# Designing a nanobody against PemK

The target is the bacterial growth inhibitor PemK: MGLSQYDVCLVQLDPTVGKEIKKTRPCLILSPDEMNEFSHTIIIAPMTTKDHLEIPTRIRTKFQKKIGWIALDQLGSIDKRRITKTLGAINRTCISKIKAVLKEMLID

The starting nanobody, numbered sequentially along the chain rather than by an antibody scheme: QVQLVESGGALVQPGGSLRLSCAASGFTLSGRLVRWYRQAPGKEREWVAGMSGYGDYTSYEDSVKGRFTISRDDARNTVYLQMNSLKPEDTAVYYCNVRIDEHYWGQGTQVTVSS

Predicted starting complex, target first:
Amino acid sequence: MGLSQYDVCLVQLDPTVGKEIKKTRPCLILSPDEMNEFSHTIIIAPMTTKDHLEIPTRIRTKFQKKIGWIALDQLGSIDKRRITKTLGAINRTCISKIKAVLKEMLID
Amino acid sequence: QVQLVESGGALVQPGGSLRLSCAASGFTLSGRLVRWYRQAPGKEREWVAGMSGYGDYTSYEDSVKGRFTISRDDARNTVYLQMNSLKPEDTAVYYCNVRIDEHYWGQGTQVTVSS
């Protein structure tokens, strides 16, 4: 599967104990292209429509004509096998803001 | 003016071989991940193969593993896809791809495997 940095993908959540419930959640790929291509794991941040709070590490974005938030505070590593589909790249106007937030969170 | 130009597509018989080329211009290919994609009629473009920026790693879609080989010649700014044991389901337009600020694609080259 060709995975690129700043693509939105659908990630399969764990099933509920006692019942198998198949759920997916949109996530933004944060890891660089070589990691995405060649490692077993990638780094993602989930996307949500339910964030009504202005959290500094959550970035408002429009994707496929829907408004949502990229929750950079919830970034994490996942096994690539949990990715069920890719949905295309995030709006590039968000990328500079994503980089700035990540730099402040993790570097500065 | 980043440009990718694919070539080498042809009509071949099942079991045959082709070598596709992707000539890059307007940027230096060395150090950049390159990918091949393909698009069959009526289908979405699908990933086929990838090669790391210095050639240390390669990856392949399951249906082409063992039959296709990606390679690069950075001195000629060119990427190749050697396709062996071709099957009718390999019939598609083949594209090379790089991502710099955004994805760049060539015009594609047609591969047809006759039944």

Every structure and binding effect here is a computed prediction, not an experimental finding.

## Trial 1: R99H/D101E

This pair of changes in the nanobody's CDR3 is predicted to stabilize the complex. Arg99 forms a salt bridge with the target's Asp33, and touches and hydrogen-bonds to its Gln5. The more compact His99 hydrogen-bonds to Asp33 instead and rests against Ser4, Gln5 and Asp33.

Meanwhile, Asp101 has no lasting contact with PemK, whereas Glu101, longer by one methylene, reaches a salt bridge with the target's Lys99. Either the histidine's fit or the new charge pair could account for the gain. This design becomes the template, the running best on which further changes are made.

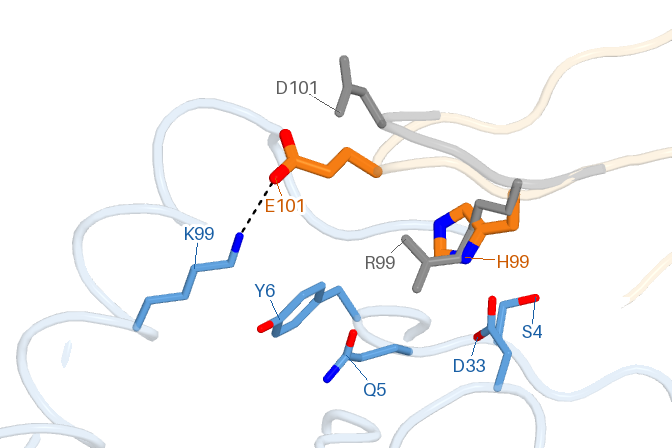
R99H/D101E beside the target's Ser4, Gln5, Tyr6, Asp33 and Lys99, with old side chains in gray, new ones in orange and target residues in blue. Each close-up shows one of several predicted models, with close polar atoms joined by dashes; a bond that most other predictions lack is treated as absent in the text.

## Trial 2: T58V/H99Y

Together, these changes are predicted to destabilize the complex severely. In the template, Thr58 of CDR2 only grazes the target's Phe38, while His99 sits against Ser4, Gln5 and Asp33. The variant has no reliable binding pose, so there are no new contacts to read. Tyrosine may be too long for the space histidine fills, but the loss of the threonine hydroxyl could also matter. Neither change is kept.

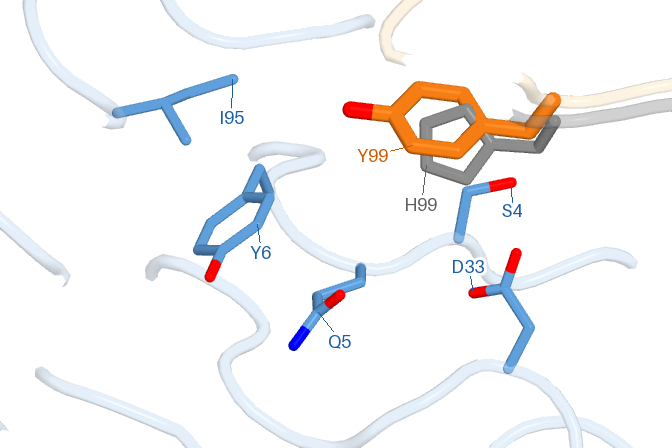
H99Y with the target's Ser4, Gln5, Tyr6, Asp33 and Ile95.

## Trial 3: T58W/S59Y

The model predicts strong destabilization with these two aromatics in CDR2, and it cannot place the nanobody with confidence. The template's Ser59 hydrogen-bonds to the target's Glu37 and lies against Phe38. Tyrosine also has a hydroxyl, but holds it much farther from the backbone, probably beyond where that bond could form. With a bulky tryptophan arriving next door, the blame cannot be assigned to one residue. The template stays as it is.

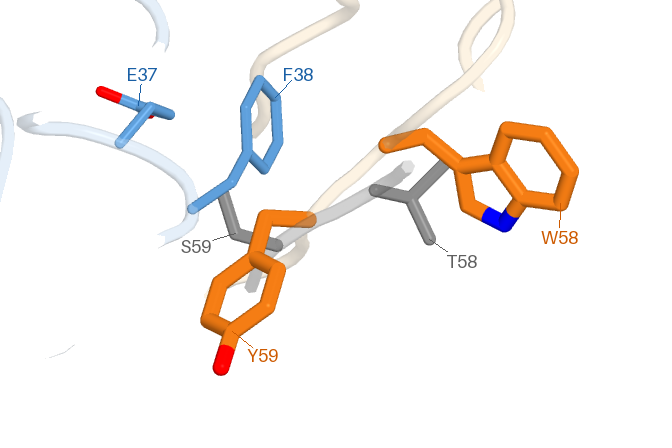
T58W/S59Y near the target's Glu37 and Phe38.

## Trial 4: R35Y

On its own, R35Y in CDR1 is predicted to destabilize the complex greatly. Arg35 ties two parts of PemK together. Near the target's N-terminus, it touches Gly2 and hydrogen-bonds to Ser4 and the backbone of Leu3, and it also forms a salt bridge with Glu37 on a helix.

A neutral, rigid tyrosine is unlikely to reproduce what a flexible, charged side chain rich in hydrogen-bond donors does here. No dependable pose emerges, and the template keeps Arg35.

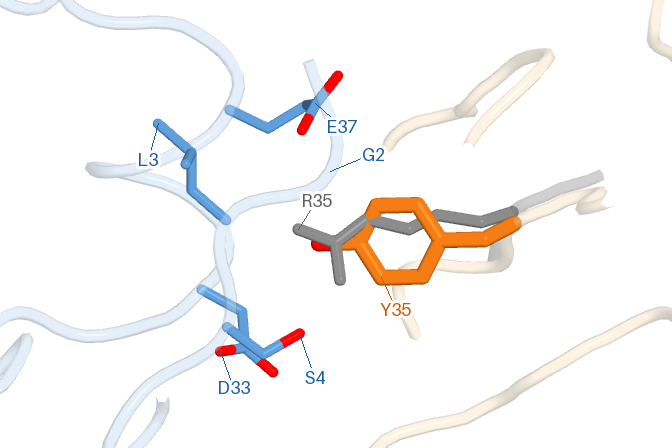
R35Y with the target's Gly2, Leu3, Ser4, Asp33 and Glu37.

## Trial 5: G31Y

Placing a tyrosine at CDR1 position 31 is predicted to destabilize the complex. Gly31 just brushes the target's Glu34, and Tyr31 finds no persistent partner on PemK at all. The nanobody's Leu33 does gain contact with Glu34, so the contacts do not explain the decline. One possibility is that the loop benefits from the backbone freedom of glycine. The change is dropped.

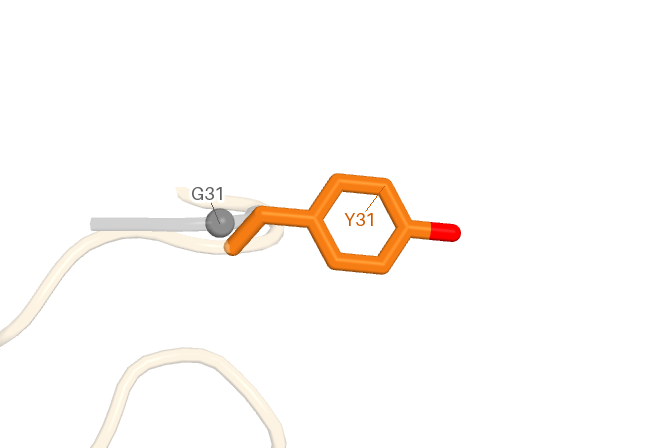
G31Y, with no target residue close enough to be drawn.

## Trial 6: R35Y/T58V

A large destabilization is predicted for this combination, again without a trustworthy pose. It removes the arginine that links the target's Leu3, Ser4 and Glu37, along with a threonine that has only a glancing contact with Phe38. R35Y alone gives a similar result, so it suffices to explain this one. Val58 offers no rescue, though its own effect remains unknown. Both changes are discarded.

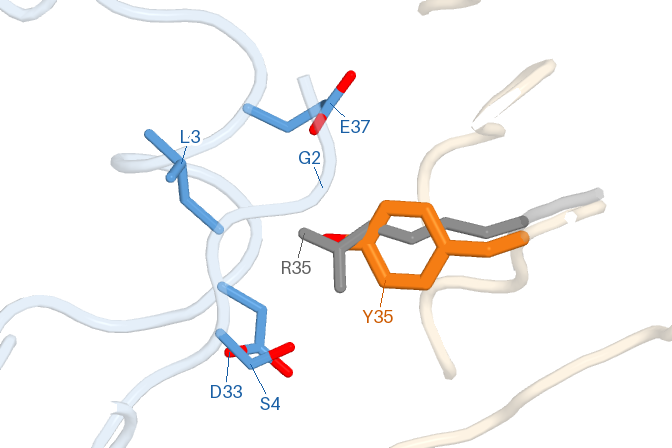
R35Y among the target's Gly2, Leu3, Ser4, Asp33 and Glu37.

## Trial 7: S52G/G53Y

These neighboring CDR2 changes are predicted to leave the complex far less stable. In the template, Ser52 rests against the target's Phe38, and the backbone of Gly53 hydrogen-bonds to Glu34. The variant's position on PemK is too uncertain to interpret.

A backbone hydrogen bond can survive a substitution in principle, but only if the loop holds its shape. Removing one side chain and adding a large one beside it may reshape this turn, though the trial cannot separate the two effects. Ser52 and Gly53 remain.

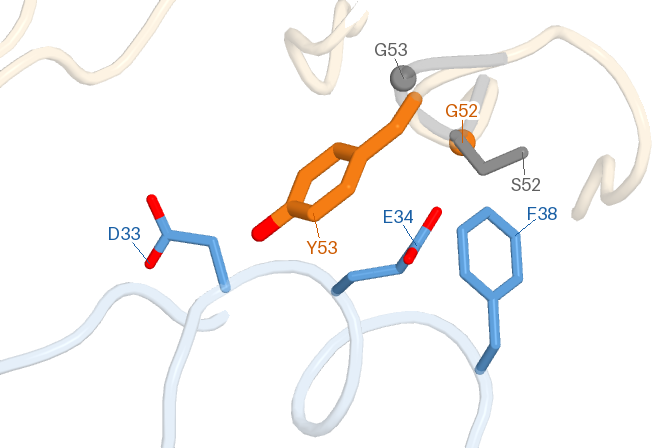
S52G/G53Y beside the target's Asp33, Glu34 and Phe38.

## Trial 8: E102D

Shortening this CDR3 acid leaves the predicted stability about the same. Glu102 lies against the target's Arg92 and forms a salt bridge with it. Asp102 gives up the packing but holds on to the salt bridge, which suggests that charge matters more than length here. With nothing clearly gained, the template retains Glu102.

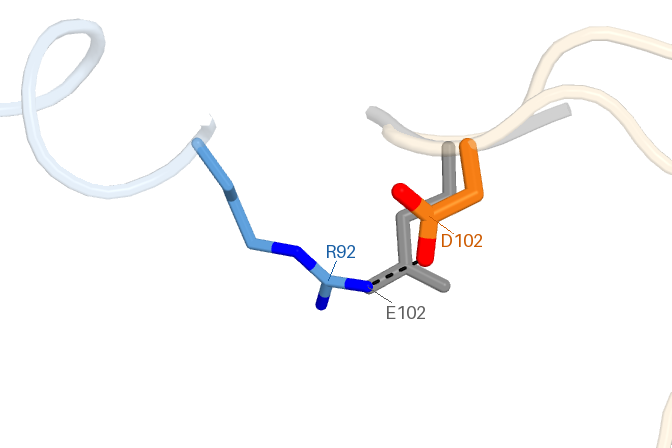
E102D opposite the target's Arg92.

## Trial 9: R35P

Proline at position 35 is predicted to destabilize the complex sharply, and the model settles on no convincing pose. Proline has neither the charge to pair with the target's Glu37 nor the donors that Arg35 offers to Leu3 and Ser4. It also restricts the backbone and removes an amide hydrogen, so it may disturb the nanobody's own structure. It is not carried forward.

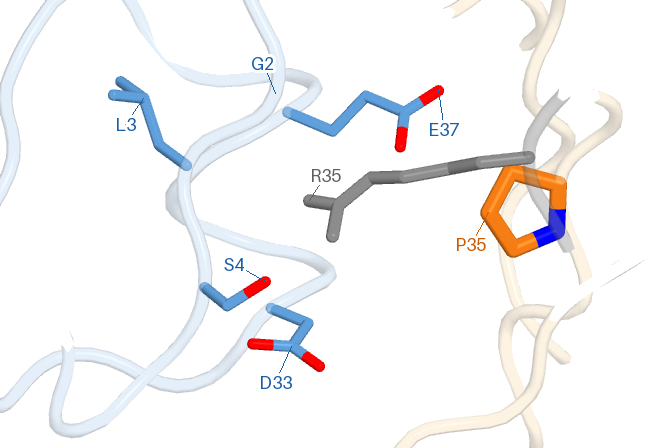
R35P with the target's Gly2, Leu3, Ser4, Asp33 and Glu37.

## Trial 10: G50L

The prediction for G50L, in CDR2, is a much less stable complex. Gly50 makes only the lightest contact with the target's Glu37 and Phe38, which might look like an invitation to fill a gap. With leucine, however, the nanobody cannot be reliably positioned. The glycine may be valuable for the room it leaves around Glu37, which the nanobody's Arg35, Trp47 and Ser59 all engage. Gly50 stays.

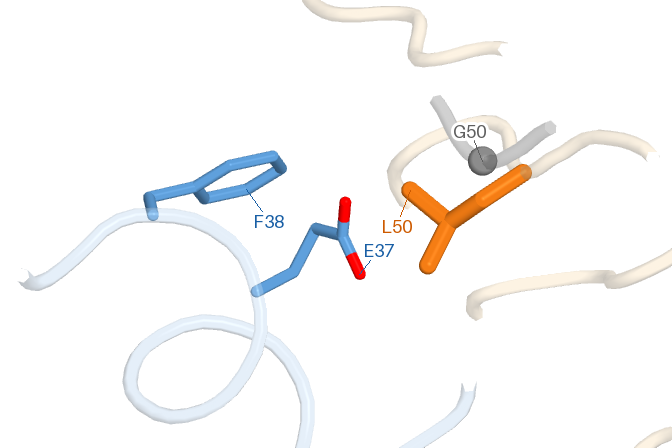
G50L next to the target's Glu37 and Phe38.

## Trial 11: Y57R

Exchanging this CDR2 tyrosine for arginine is predicted to stabilize the complex. Both side chains lie against the target's Phe38, and the nanobody's Ser59 now also nestles against Glu37, its hydrogen-bond partner.

Arginine can cover an aromatic ring with its aliphatic stem or its flat guanidinium group. Its positive charge may also suit a patch that includes the target's Asp33, Glu34 and Glu37, although no salt bridge from Arg57 appears. Y57R joins R99H/D101E in the template.

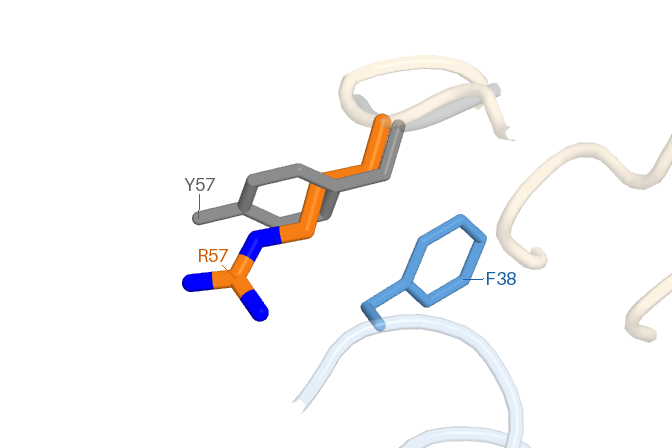
Y57R against the target's Phe38.

## Trial 12: R35T

With threonine at position 35, the complex is predicted to be destabilized. Thr35 only skims the target's Glu37. The salt bridge is gone, as are the hydrogen bonds to Leu3 and Ser4 and the contact with Gly2, and the nanobody's His99 loses its packing against Ser4. A small polar residue seems to be accommodated here, but it is too short to do the arginine's work. The template is unchanged.

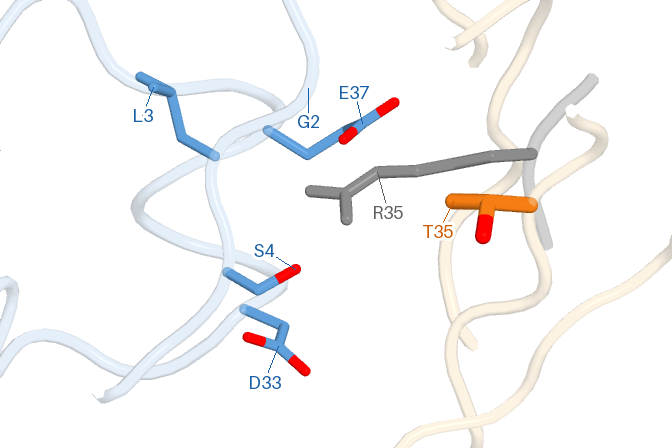
R35T near the target's Gly2, Leu3, Ser4, Asp33 and Glu37.

## Trial 13: R35K

The charge-preserving change R35K is predicted to destabilize the complex. Lys35 maintains the salt bridge with the target's Glu37 and the hydrogen bonds to Ser4 and the Leu3 backbone, losing only the contact with Gly2. That small difference does not fully explain the result. Arginine's broad, planar tip may span these partners with better geometry than lysine's single amino group. Arg35 is retained.

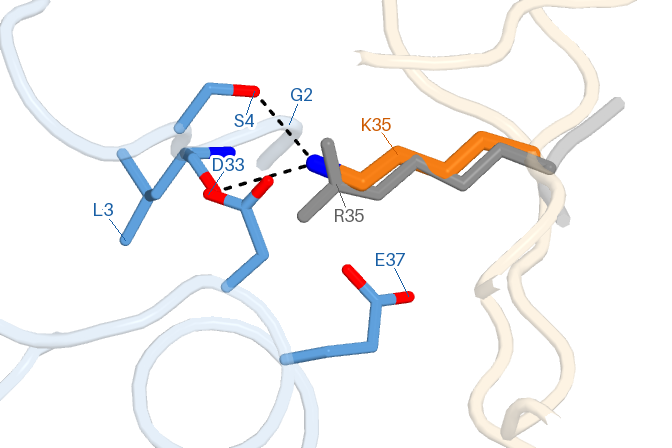
R35K with the target's Gly2, Leu3, Ser4, Asp33 and Glu37.

## Trial 14: G50F

Phenylalanine at position 50 is predicted to destabilize the complex substantially. Unlike glycine, it makes real contact with the target's Met1, Gly2 and Glu37, and the nanobody's Leu33 picks up Glu34.

Its neighbors pay for this, however. The nanobody's Arg35 and framework residue Trp47 both lose touch with Gly2, and Trp47 loses its hydrogen bond to Glu37. As with leucine, the likely problem is crowding: new contacts are of little use if they displace better ones. The glycine is kept.

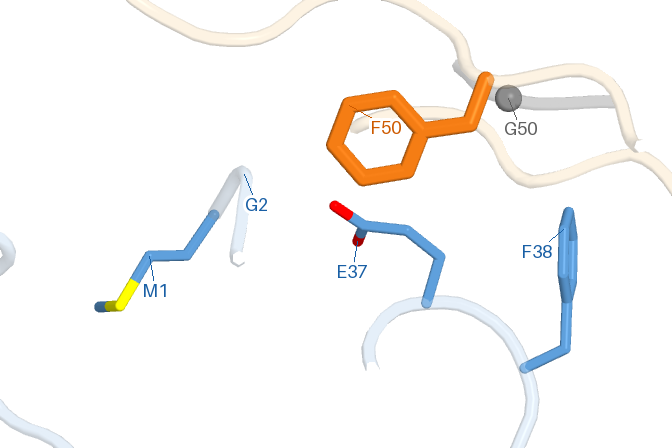
G50F among the target's Met1, Gly2, Glu37 and Phe38.

## Trial 15: H99K

A steep loss of stability is predicted for H99K in CDR3. The nanobody's new lysine hydrogen-bonds to the backbone of the target's Gln5, but it gives up histidine's hydrogen bond to Asp33 and its fit against Ser4, Gln5 and Asp33. Arg35 also loses contact with Gly2.

Despite its charge, the lysine forms no salt bridge with Asp33. Histidine and the original arginine both have flat polar groups that engage this aspartate, suggesting that shape and donor placement count for more than charge alone. His99 remains in the template.

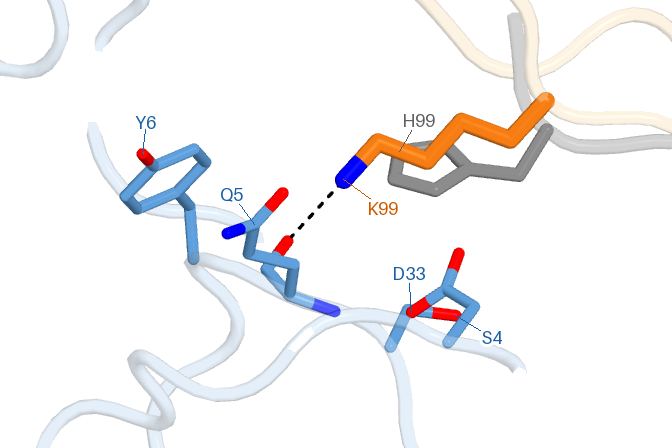
H99K beside the target's Ser4, Gln5, Tyr6 and Asp33.

## Trial 16: S59N

This CDR2 change is predicted to make little difference to stability. Like serine, Asn59 sits against the target's Glu37 and Phe38 and hydrogen-bonds to Glu37, now through that residue's backbone. Either small polar side chain appears to serve. The nanobody's Arg35 loses its Gly2 contact here at no evident cost, so that contact is probably minor. The template continues with Ser59.

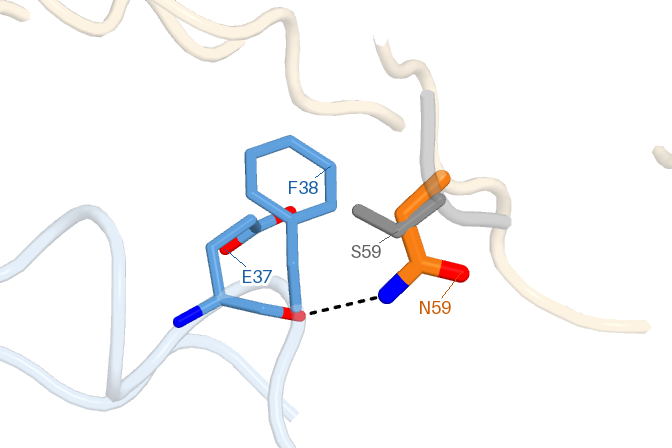
S59N with the target's Glu37 and Phe38.

## Trial 17: T58R

Arginine at CDR2 position 58 is predicted to stabilize the complex. Like the threonine it replaces, it hardly reaches the target's Phe38. The gains come elsewhere in the loop, where Ser52 forms a hydrogen bond with the target's Glu34 and Tyr54 settles against the same residue.

The benefit therefore looks indirect, perhaps arising from a shift in the loop or from added positive charge near an acidic surface. T58R is kept.

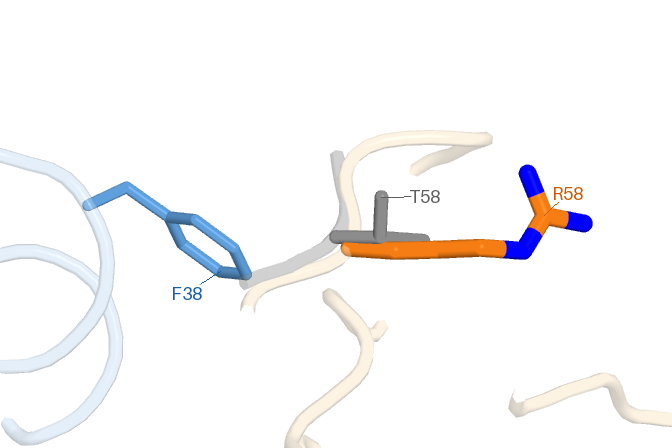
T58R near the target's Phe38.

## The resulting design

The best design overall carries Y57R/T58R/R99H/D101E. It is predicted to form a much more stable complex than the starting nanobody, with moderate confidence in the modelled interface.

Its sequence is: QVQLVESGGALVQPGGSLRLSCAASGFTLSGRLVRWYRQAPGKEREWVAGMSGYGDRRSYEDSVKGRFTISRDDARNTVYLQMNSLKPEDTAVYYCNVHIEEHYWGQGTQVTVSS

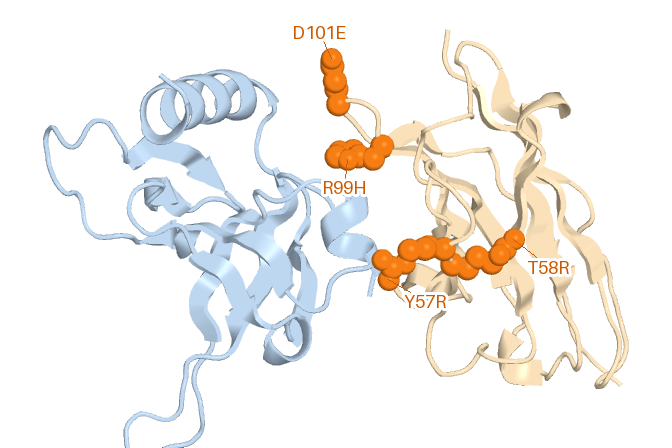
The whole final complex, with PemK in pale blue, the nanobody in pale orange and the side chains that differ from the start as orange spheres.

## What PemK wants from a binder

The predictions favor a binder that joins PemK's N-terminal loop to the helical patch of Asp33, Glu34, Glu37 and Phe38. The nanobody's Arg35 is central, linking Leu3 and Ser4 to Glu37, and no tested replacement matches it. Trp47 covers Met1 and Gly2 and hydrogen-bonds to Glu37, while Leu33 lies across Asp33, Glu37 and Phe38, though neither residue was varied.

In CDR2, the predictions favor glycine at 50 and a small polar residue at 59, with Ser52, Gly53 and Tyr54 engaging the target's Glu34. Arginine is preferred at 57, where it finally both rests on Phe38 and hydrogen-bonds to its backbone, and at 58, where it seems to help indirectly.

In CDR3, they favor histidine at 99 to meet the target's Ser4, Gln5 and Asp33, while His103 also hydrogen-bonds to Ser4. Either acid works at 102, opposite Arg92. Glu101 is less certain, since it was never tested alone and its salt bridge is not among the final model's contacts.

The changes to avoid are replacing Arg35, adding bulk at 50, and placing lysine at 99 or tyrosine at 31. Large aromatics at 53, 58, 59 and 99 also deserve caution, though each was tried only alongside another change.